A binder for this site on the bacterial toxin RelE faced a mixed chemical problem. Aromatic and aliphatic side chains, which gain from burial, lay beside lysines and arginine, which are costly to take out of water without a polar partner. The binder was a nanobody, numbered here sequentially along its chain. All structures and changes in binding were predicted by computation, and none was measured.

The target sequence: MYELRYSNQFKRQYKKLRCSGRKRIVNELSAVVSLLAKGAVLPDKYHNHKLTGDLKNCWECHIAPDWLLFYKIYGDIVVLELVAMGSHGNLFK

The starting nanobody: QVQLQESGGGLVQAGDSLRLSCAASGRISSNDAMGWFRQAPGKEREFVAASGLGTSYADSVKGRFTISRNNAKNTVYLQMNSLKPEDTAVYYCVAIRNEIFYDDLRPDEVDYWGQGTQVTVSS

Predicted starting complex, target first:
């Protein structure tokens, strides 16, 4: 079981996604976040994988072709970041 | 379809406590948020508290109100302590499909509304 924390950027992007009317993508995100809170294995369709390079313990999964979920694990805490395609801001900063 | 039924409202004096309950019938999952809005006389409906993967409270009720949820019974509770006359309102149970965040929710984001239960706090 993980404690989930959401960056301010996550909150802004989530509101944008929610207001977009794309309910299927909102449903997929909700399902993934719920599985992450339980520490469960994500279904293959989300293409969950650990990032390489300088982002220690950072993972990426694909909610939709135009929406990515990044998360970073700190012990029993998971910090979440949501990114729309075409938005390339600094992760977790 | 989801139907929400509130109970536990009433008339109390300032400083008293009340506990509201809301049972959902129909299909509600742990991924759905359940919570409470309220509407004071002459005011717009305002967010009070919500529970799902986490909890959130309006600033005006933090430290006094506690939301809890029993997913097995599809029931959400609002424990209201240290009630003030300003808390007088109709309290509505709400549900929102697949809502992850509950901070500063607006009425137009709510998927299902209960009928409301009156809470009156006299001075």
């Amino acid at each position: 079981m993980y404690e989930l924390r959401y960056s301010n950027q996550f909150k802004r992007q989530y509101k944008k996604l929610r207001c977009s009317g794309r309910k299927r993508i909102v449903n997929e995100l909700s399902a993934v976040v719920s599985l992450l809170a339980k520490g469960a294995v994500l279904p293959d369709k989300y293409h969950n994988h650990k990032l390489t390079g300088d982002l220690k313990n950072c993972w990426e999964c694909h909610i939709a072709p135009d929406w990515l979920l990044f998360y970073k694990i700190y012990g029993d805490i998971v910090v979440l970041e949501l990114v729309a395609m075409g938005s390339h801001g600094n992760l977790f900063k | 379809q989801v139907q929400l039924q509130e109970s536990g409202g009433g008339l109390v004096q300032a400083g008293d406590s009340l506990r509201l309950s809301c049972a959902a019938s129909g299909r509600i999952s742990s991924n759905d948020a359940m919570g409470w809005f309220r509407q004071a006389p002459g005011k717009e409906r305002e967010f009070v508290a919500a529970s799902g993967l986490g909890t959130s409270y309006a600033d005006s009720v933090k430290g006094r109100f506690t939301i809890s949820r029993n997913n097995a019974k599809n029931t959400v509770y609002l424990q209201m302590n240290s009630l003030k006359p300003e808390d007088t309102a109709v309290y509505y149970c709400v549900a929102i499909r697949n809502e992850i965040f509950y901070d500063d929710l607006r009425p137009d984001e709510v998927d299902y509304w209960g009928q409301g239960t009156q809470v009156t706090v006299s001075s």

The nanobody began with CDR3 lying against the target's helices, while CDR1 and CDR2 met the region around target S34. Each round altered the template, meaning the best design so far, and was compared with it.

Round 1 made I96S/F101D in CDR3. I96 had only grazed target R18, whereas F101 packed against target Y6, K11 and Y14. The pair was predicted to impair binding, and no reliable pose emerged. A carboxylate was probably a poor replacement for a ring lying between tyrosines.

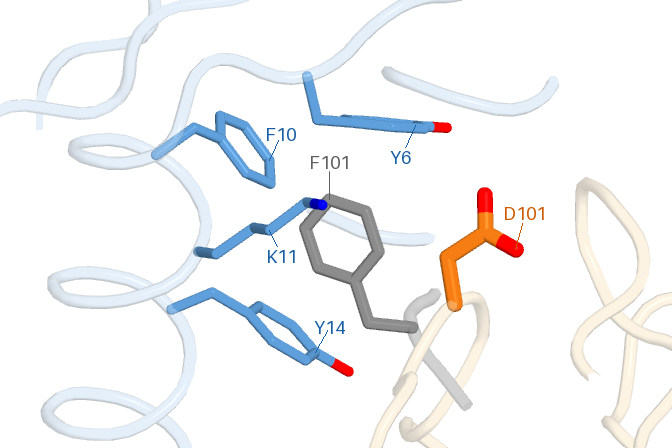
F101D overlaid on the earlier pose near target Y6, F10, K11 and Y14, with the old side chain gray, the new one orange and target residues blue. These views use one predicted model apiece and draw its polar contacts as dashes; only those that persist from model to model count as bonds in the text.

Round 2 tried L53A/I100L. In CDR2, L53 rested on target V33 and S34; in CDR3, I100 nestled among target Y6, Y14, L29, S30 and V33. The calculation disfavored the variant and could not place it confidently. Alanine offers less nonpolar surface and leucine branches differently from isoleucine, so either could have loosened the fit.

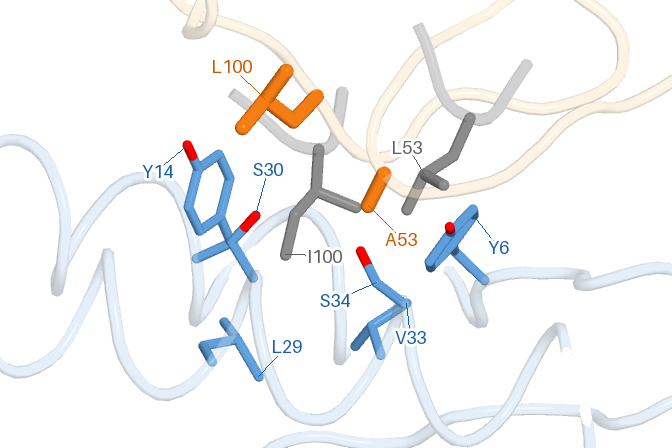
L53A/I100L with target Y6, Y14, L29, V33 and S34.

Round 3 rearranged CDR3 charges with E99P/R106D/E109D. E99 had hydrogen-bonded to target Y14 and paired with target R18, while R106 and E109 lay by target K15, the latter in a salt bridge. Binding was predicted to be worse, with the pose uncertain. Proline's backbone constraint or aspartate's shorter reach may have outweighed any relief of repulsion.

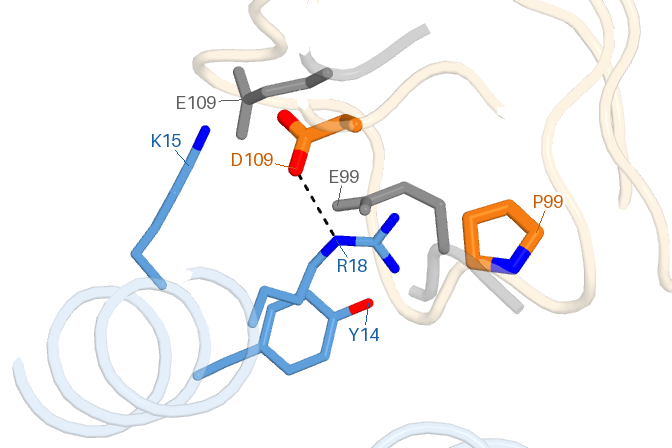
E99P and E109D with target Y14, K15 and R18.

Round 4 combined N98S/F101H/D111Q. N98 had hydrogen-bonded to target N27 and, through backbone, to target Y14 and R18. F101 lay against the target's tyrosines, and D111 hardly met target R18. This set was predicted to impair binding and gave no trustworthy complex. Serine may have been too short, or histidine too polar.

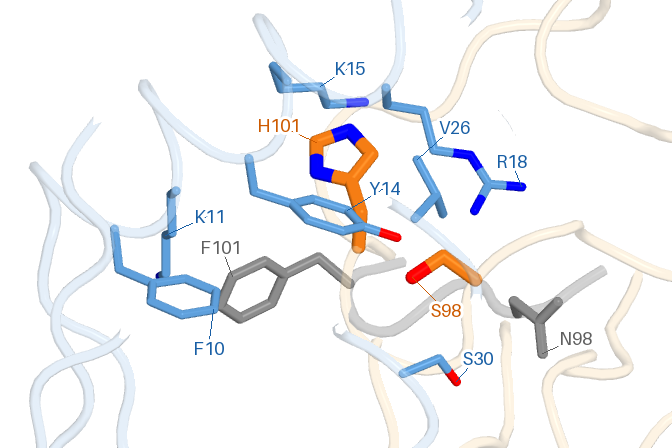
N98S and F101H overlaid on the earlier pose near target F10, K11, Y14, R18 and S30.

In round 5, L53I/I96V/D104E changed the leucine on target V33 and S34, plus residues that brushed target R18 and K15. The variant was predicted to bind worse, and its placement was unresolved. All the substitutions were conservative, and the contacts offered no clear explanation.

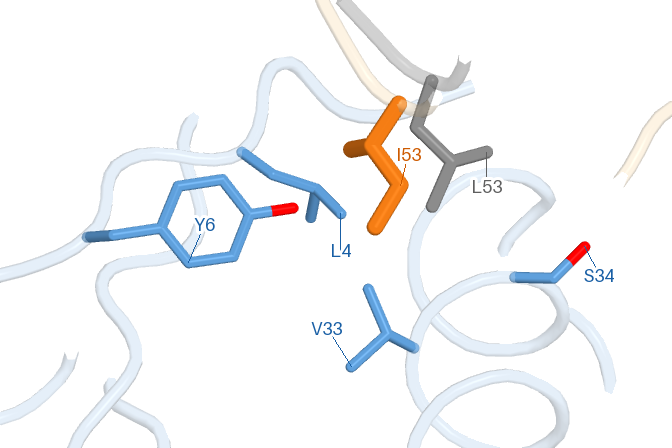
L53I overlaid on the earlier pose near target L4, Y6, V33 and S34.

Round 6 introduced E99L/F101K/D103H, replacing the acids paired with target R18 and K11 and the ring between target Y6 and Y14. It was disfavored by the calculation, which found no dependable pose. Removing acids while adding lysine plausibly suited this basic surface poorly.

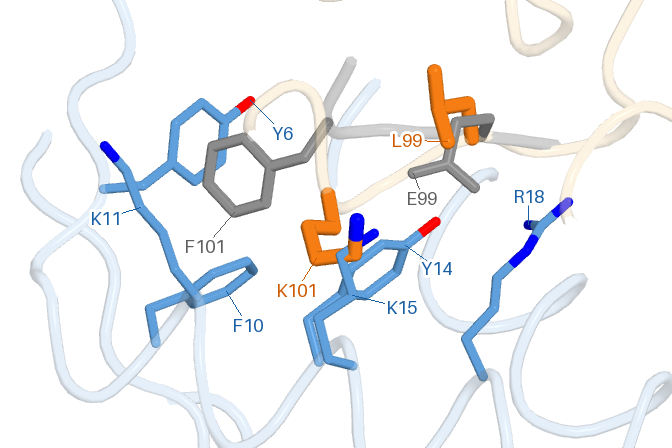
E99L and F101K overlaid on the earlier pose near target Y6, K11, Y14 and R18.

Round 7 made N31G/I100V. In CDR1, N31 had hydrogen-bonded to target S34, and I100 occupied the hollow by target L29 and V33. The pair was predicted to impair binding and left the pose in doubt. Both substitutions removed atoms, perhaps sacrificing a polar contact and some packing together.

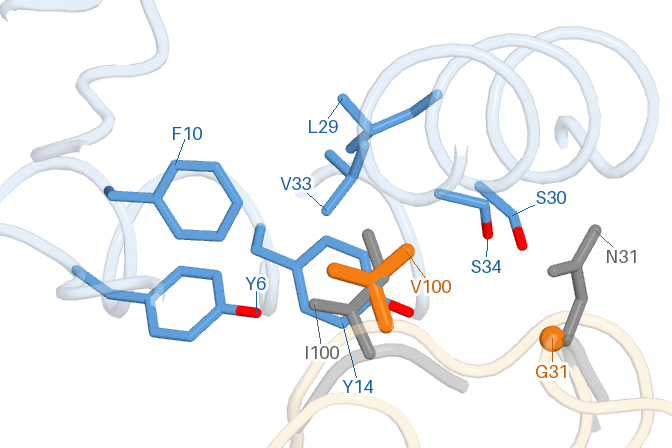
N31G/I100V with target Y6, Y14, L29, V33 and S34.

Round 8 tried S30D/F101I. The binder's S30, in CDR1, had no steady partner, while F101 covered target Y6, K11 and Y14. This variant was predicted to bind better and became the template. D30 formed a salt bridge with target K38, I101 only skimmed target Y6, and binder N31 and L53 gained packing on target S30. The new charge pair may have helped, although neither substitution was tested alone.

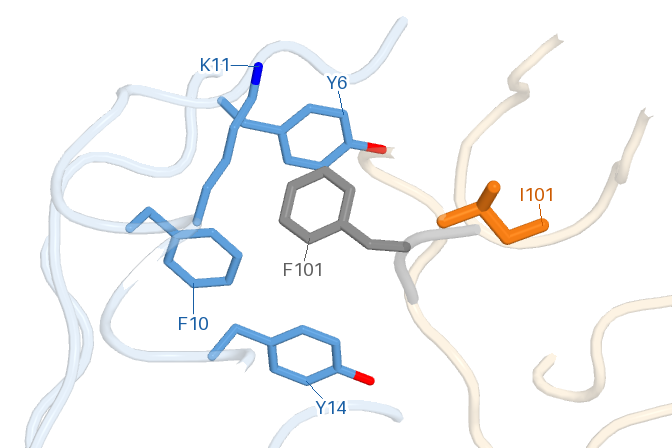
F101I with target Y6, F10, K11 and Y14.

Round 9 applied D30E/N98E to the aspartate paired with target K38 and the asparagine lying on target N27 and S30. The calculation disfavored it. E30 found no lasting partner, and E98 turned to target Y14 and R18, pairing with the arginine. That salt bridge apparently did not repay the contacts given up, which included binder I100's packing on target V33.

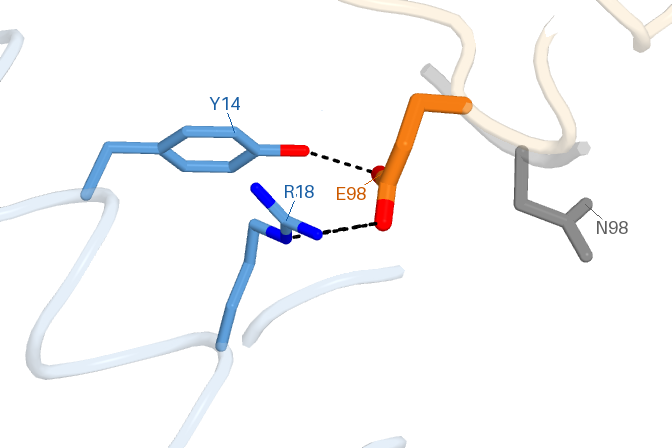
N98E near target Y14 and R18, with the old binder overlaid on the new pose.

Round 10 made D30S/E99V/V110A. D30 and E99 had paired with target K38 and R18, respectively, and V110 had no stable contact. The combination was predicted to improve binding and was carried forward. Both salt bridges vanished, but V99 packed on target Y14, binder I101 settled against target Y6, and binder I100 gained a backbone hydrogen bond to that tyrosine. Closer seating on the aromatic rings seemed to compensate for the lost charges.

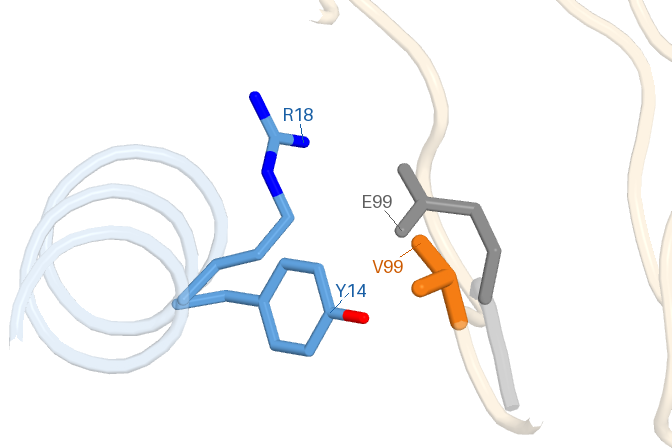
E99V with target Y14 and R18.

Round 11 tried G54F/V99G/I101D. G54, in CDR2, had scarcely reached target Y6, V99 lay on target Y14, and I101 now packed against target Y6, F10, K11 and Y14. Binding was predicted to be far worse, with no credible pose. Stripping nonpolar side chains from the aromatic patch was a likely cause, though F54 might also have crowded it.

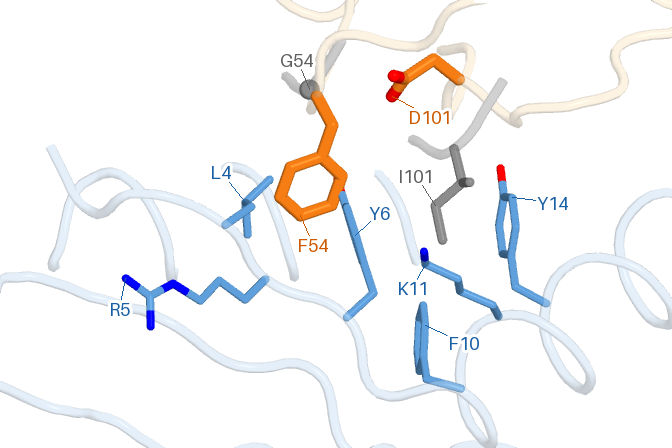
G54F and I101D overlaid on the earlier pose near target L4, Y6, F10 and Y14.

In round 12, I100L/I101D altered the adjacent isoleucines, which together covered target Y6, F10, Y14, L29 and V33. The calculation strongly disfavored the pair and could not settle on a complex. Reshaping one side chain while charging its neighbor probably disrupted the nonpolar center.

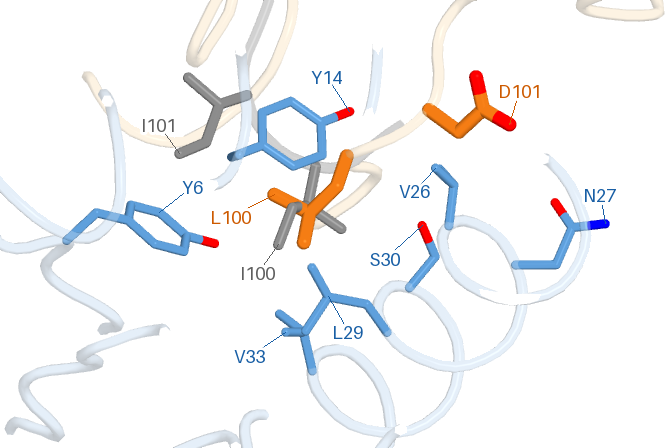
I100L/I101D with target Y6, Y14, L29, S30 and V33.

Round 13 made L53T/I101W, changing the leucine on target S34 and the isoleucine on the aromatic patch. The variant was predicted to bind much worse. T53 had no steady contact, and W101 reached target Y6, K11 and Y14 but not F10. Binder N31 and V99 also lost their partners, suggesting that the bulky indole, the smaller threonine or both had unseated the loops.

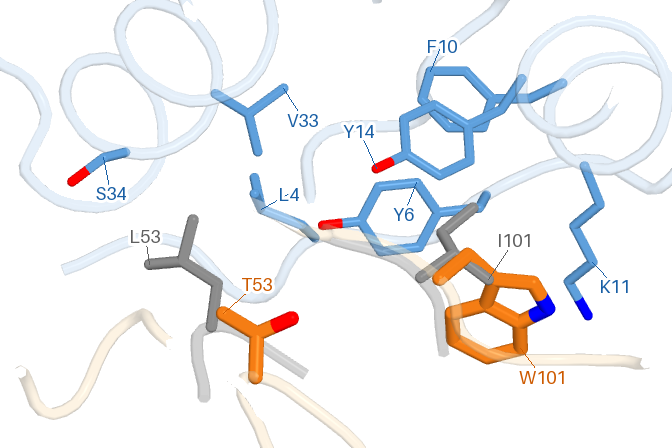
L53T/I101W with target Y6, F10, K11, Y14 and S34.

Round 14 introduced Y102D/E109Q in CDR3. Y102 had lightly touched target R18, with which E109 now formed a salt bridge. These changes were predicted to impair binding severely, and no convincing pose was found. Neutralizing E109 may have been costly, or the tyrosine may have supported the loop's shape.

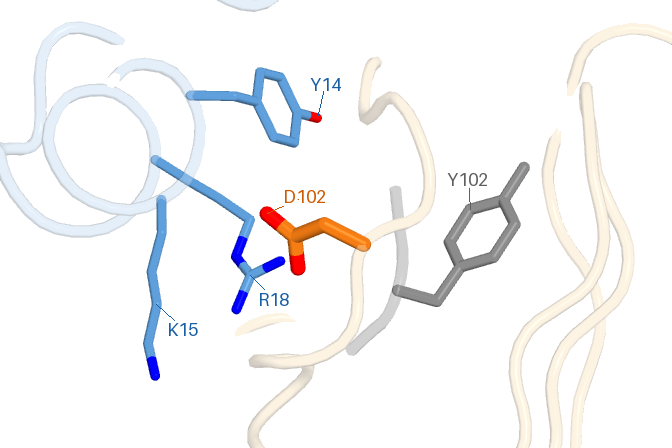
Y102D overlaid on the earlier pose near target Y14, K15 and R18.

Round 15 combined I101V/D103F/E109D. I101 had covered the aromatic patch, while D103 met target R18 through a backbone hydrogen bond and E109 through a salt bridge. The calculation disfavored the set. In a shifted pose, F103 took over the patch, V101 kept only target Y14, and D109 still paired with target R18. The shift apparently cost more than it gained, as binder N31, N98 and V99 all lost contacts.

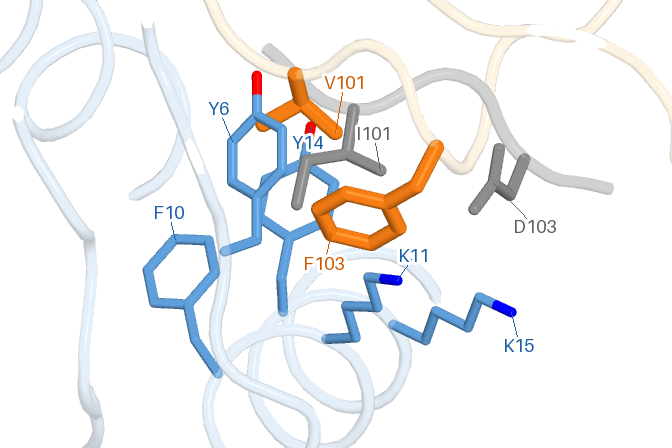
I101V and D103F with target Y6, F10, K11, Y14 and K15.

Round 16 tried N31S/V99Q. N31 had hydrogen-bonded to target S34, and V99 packed on target Y14. The pair was predicted to improve binding and became the template. S31 barely reached target S34, whereas Q99 hydrogen-bonded to target Y14 and lay along target R18. A long polar side chain plausibly suited this boundary between ring and charge.

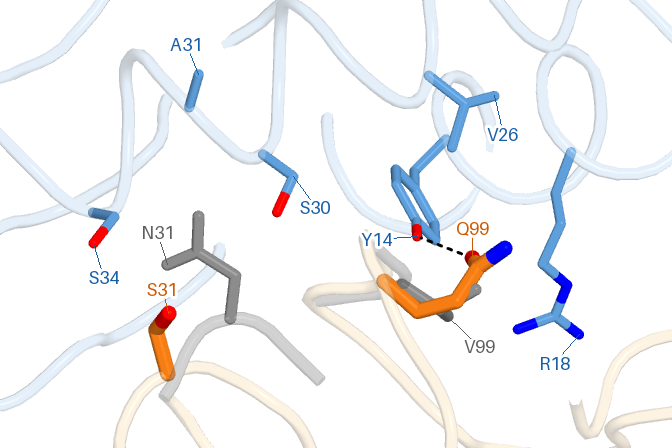
N31S/V99Q with target Y14, R18, S30 and S34.

Round 17 made Q99Y/I100F/I101L, replacing the glutamine by target Y14 and R18 and both isoleucines on the nonpolar center. The variant was predicted to bind far worse and could not be positioned reliably. The loop stayed hydrophobic, so excess bulk or altered branching was the likelier problem.

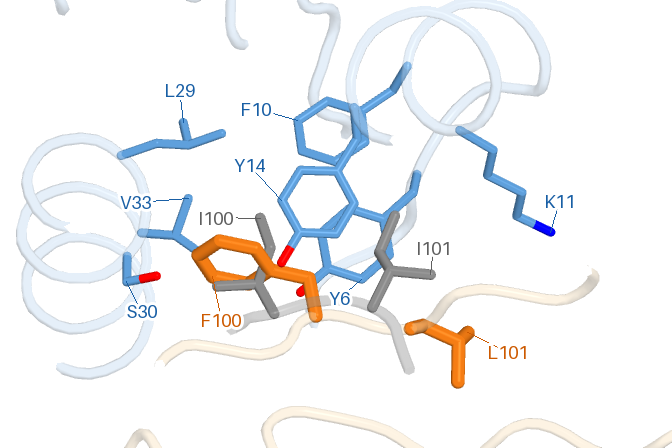
I100F and I101L with target Y6, F10, Y14, L29 and V33.

Round 18 applied S30D/Q99R/A110V. The binder's S30 and A110 had no regular partners, while Q99 touched target Y14 and R18. The calculation favored the combination, which was carried forward. D30 again paired with target K38, V110 remained without a partner, and R99 packed against target R18 despite their like charges. Binder L53 gained packing on target L4 and a backbone hydrogen bond to target Y6, which binder I101 left. The CDR1 and CDR2 gains may have outweighed the repulsion.

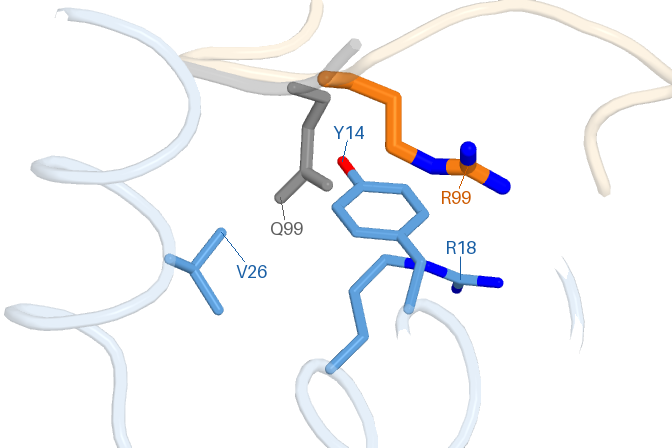
Q99R with target Y14, R18 and V26.

Round 19 tried G54Y/R99K/I100G. G54 had grazed target Y6, R99 lay on target R18, and I100 filled the hollow lined by target Y6, F10, Y14, L29 and V33. Binding was predicted to be greatly impaired. In a different pose, Y54 packed on target R18, K99 hydrogen-bonded to target S30, and G100 barely met target Y6. Losing the isoleucine probably removed an anchor, though the other substitutions may have contributed.

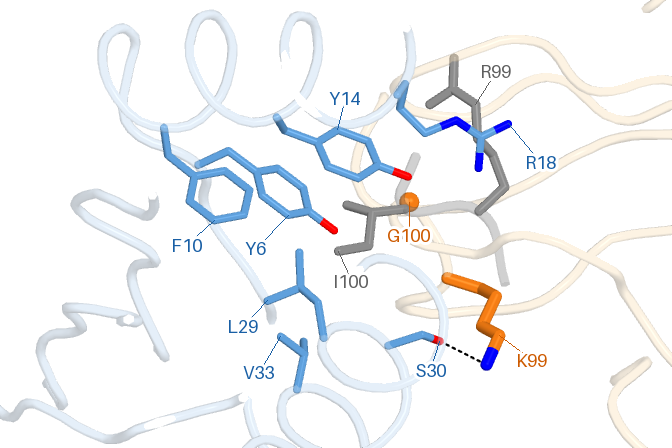
R99K and I100G with target Y6, F10, Y14, R18, L29 and V33.

The best design overall came from round 18. It carried S30D/N31S/E99R/F101I relative to the start and was predicted to bind far better, with a confidently modelled interface.

Its sequence: QVQLQESGGGLVQAGDSLRLSCAASGRISDSDAMGWFRQAPGKEREFVAASGLGTSYADSVKGRFTISRNNAKNTVYLQMNSLKPEDTAVYYCVAIRNRIIYDDLRPDEVDYWGQGTQVTVSS

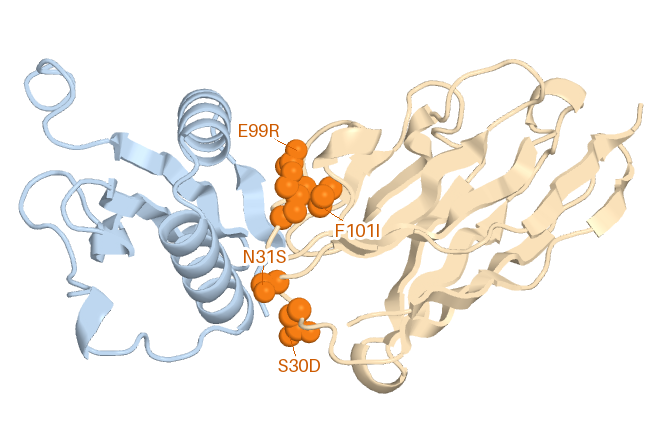
The whole final complex, with the target pale blue, the binder pale orange and side chains that differ from the start as orange spheres.

The predictions favored a closely fitted nonpolar center with polar partners around it. Binder I100 filled the hollow among target Y6, F10, Y14, L29 and V33, and binder L53 covered target L4, S30, V33 and S34. Every variant that changed either was disfavored, although always alongside other substitutions. Isoleucine was preferred at binder position 101, but in the final model it was binder Y102 that lay on target Y6, K11 and Y14.

Around that center, the calculations favored the amide of binder N98 against target N27 and S30, glutamate at binder 109 for target R18, and a small serine at binder 31. Aspartate at binder 30 reached target K38, though one improved design did without it. Binder position 99 accepted valine, glutamine and arginine in favored combinations. The changes to avoid, by these predictions, were charge at binder 101, resizing or rebranching the isoleucines, and adding salt bridges or large rings at the expense of existing packing.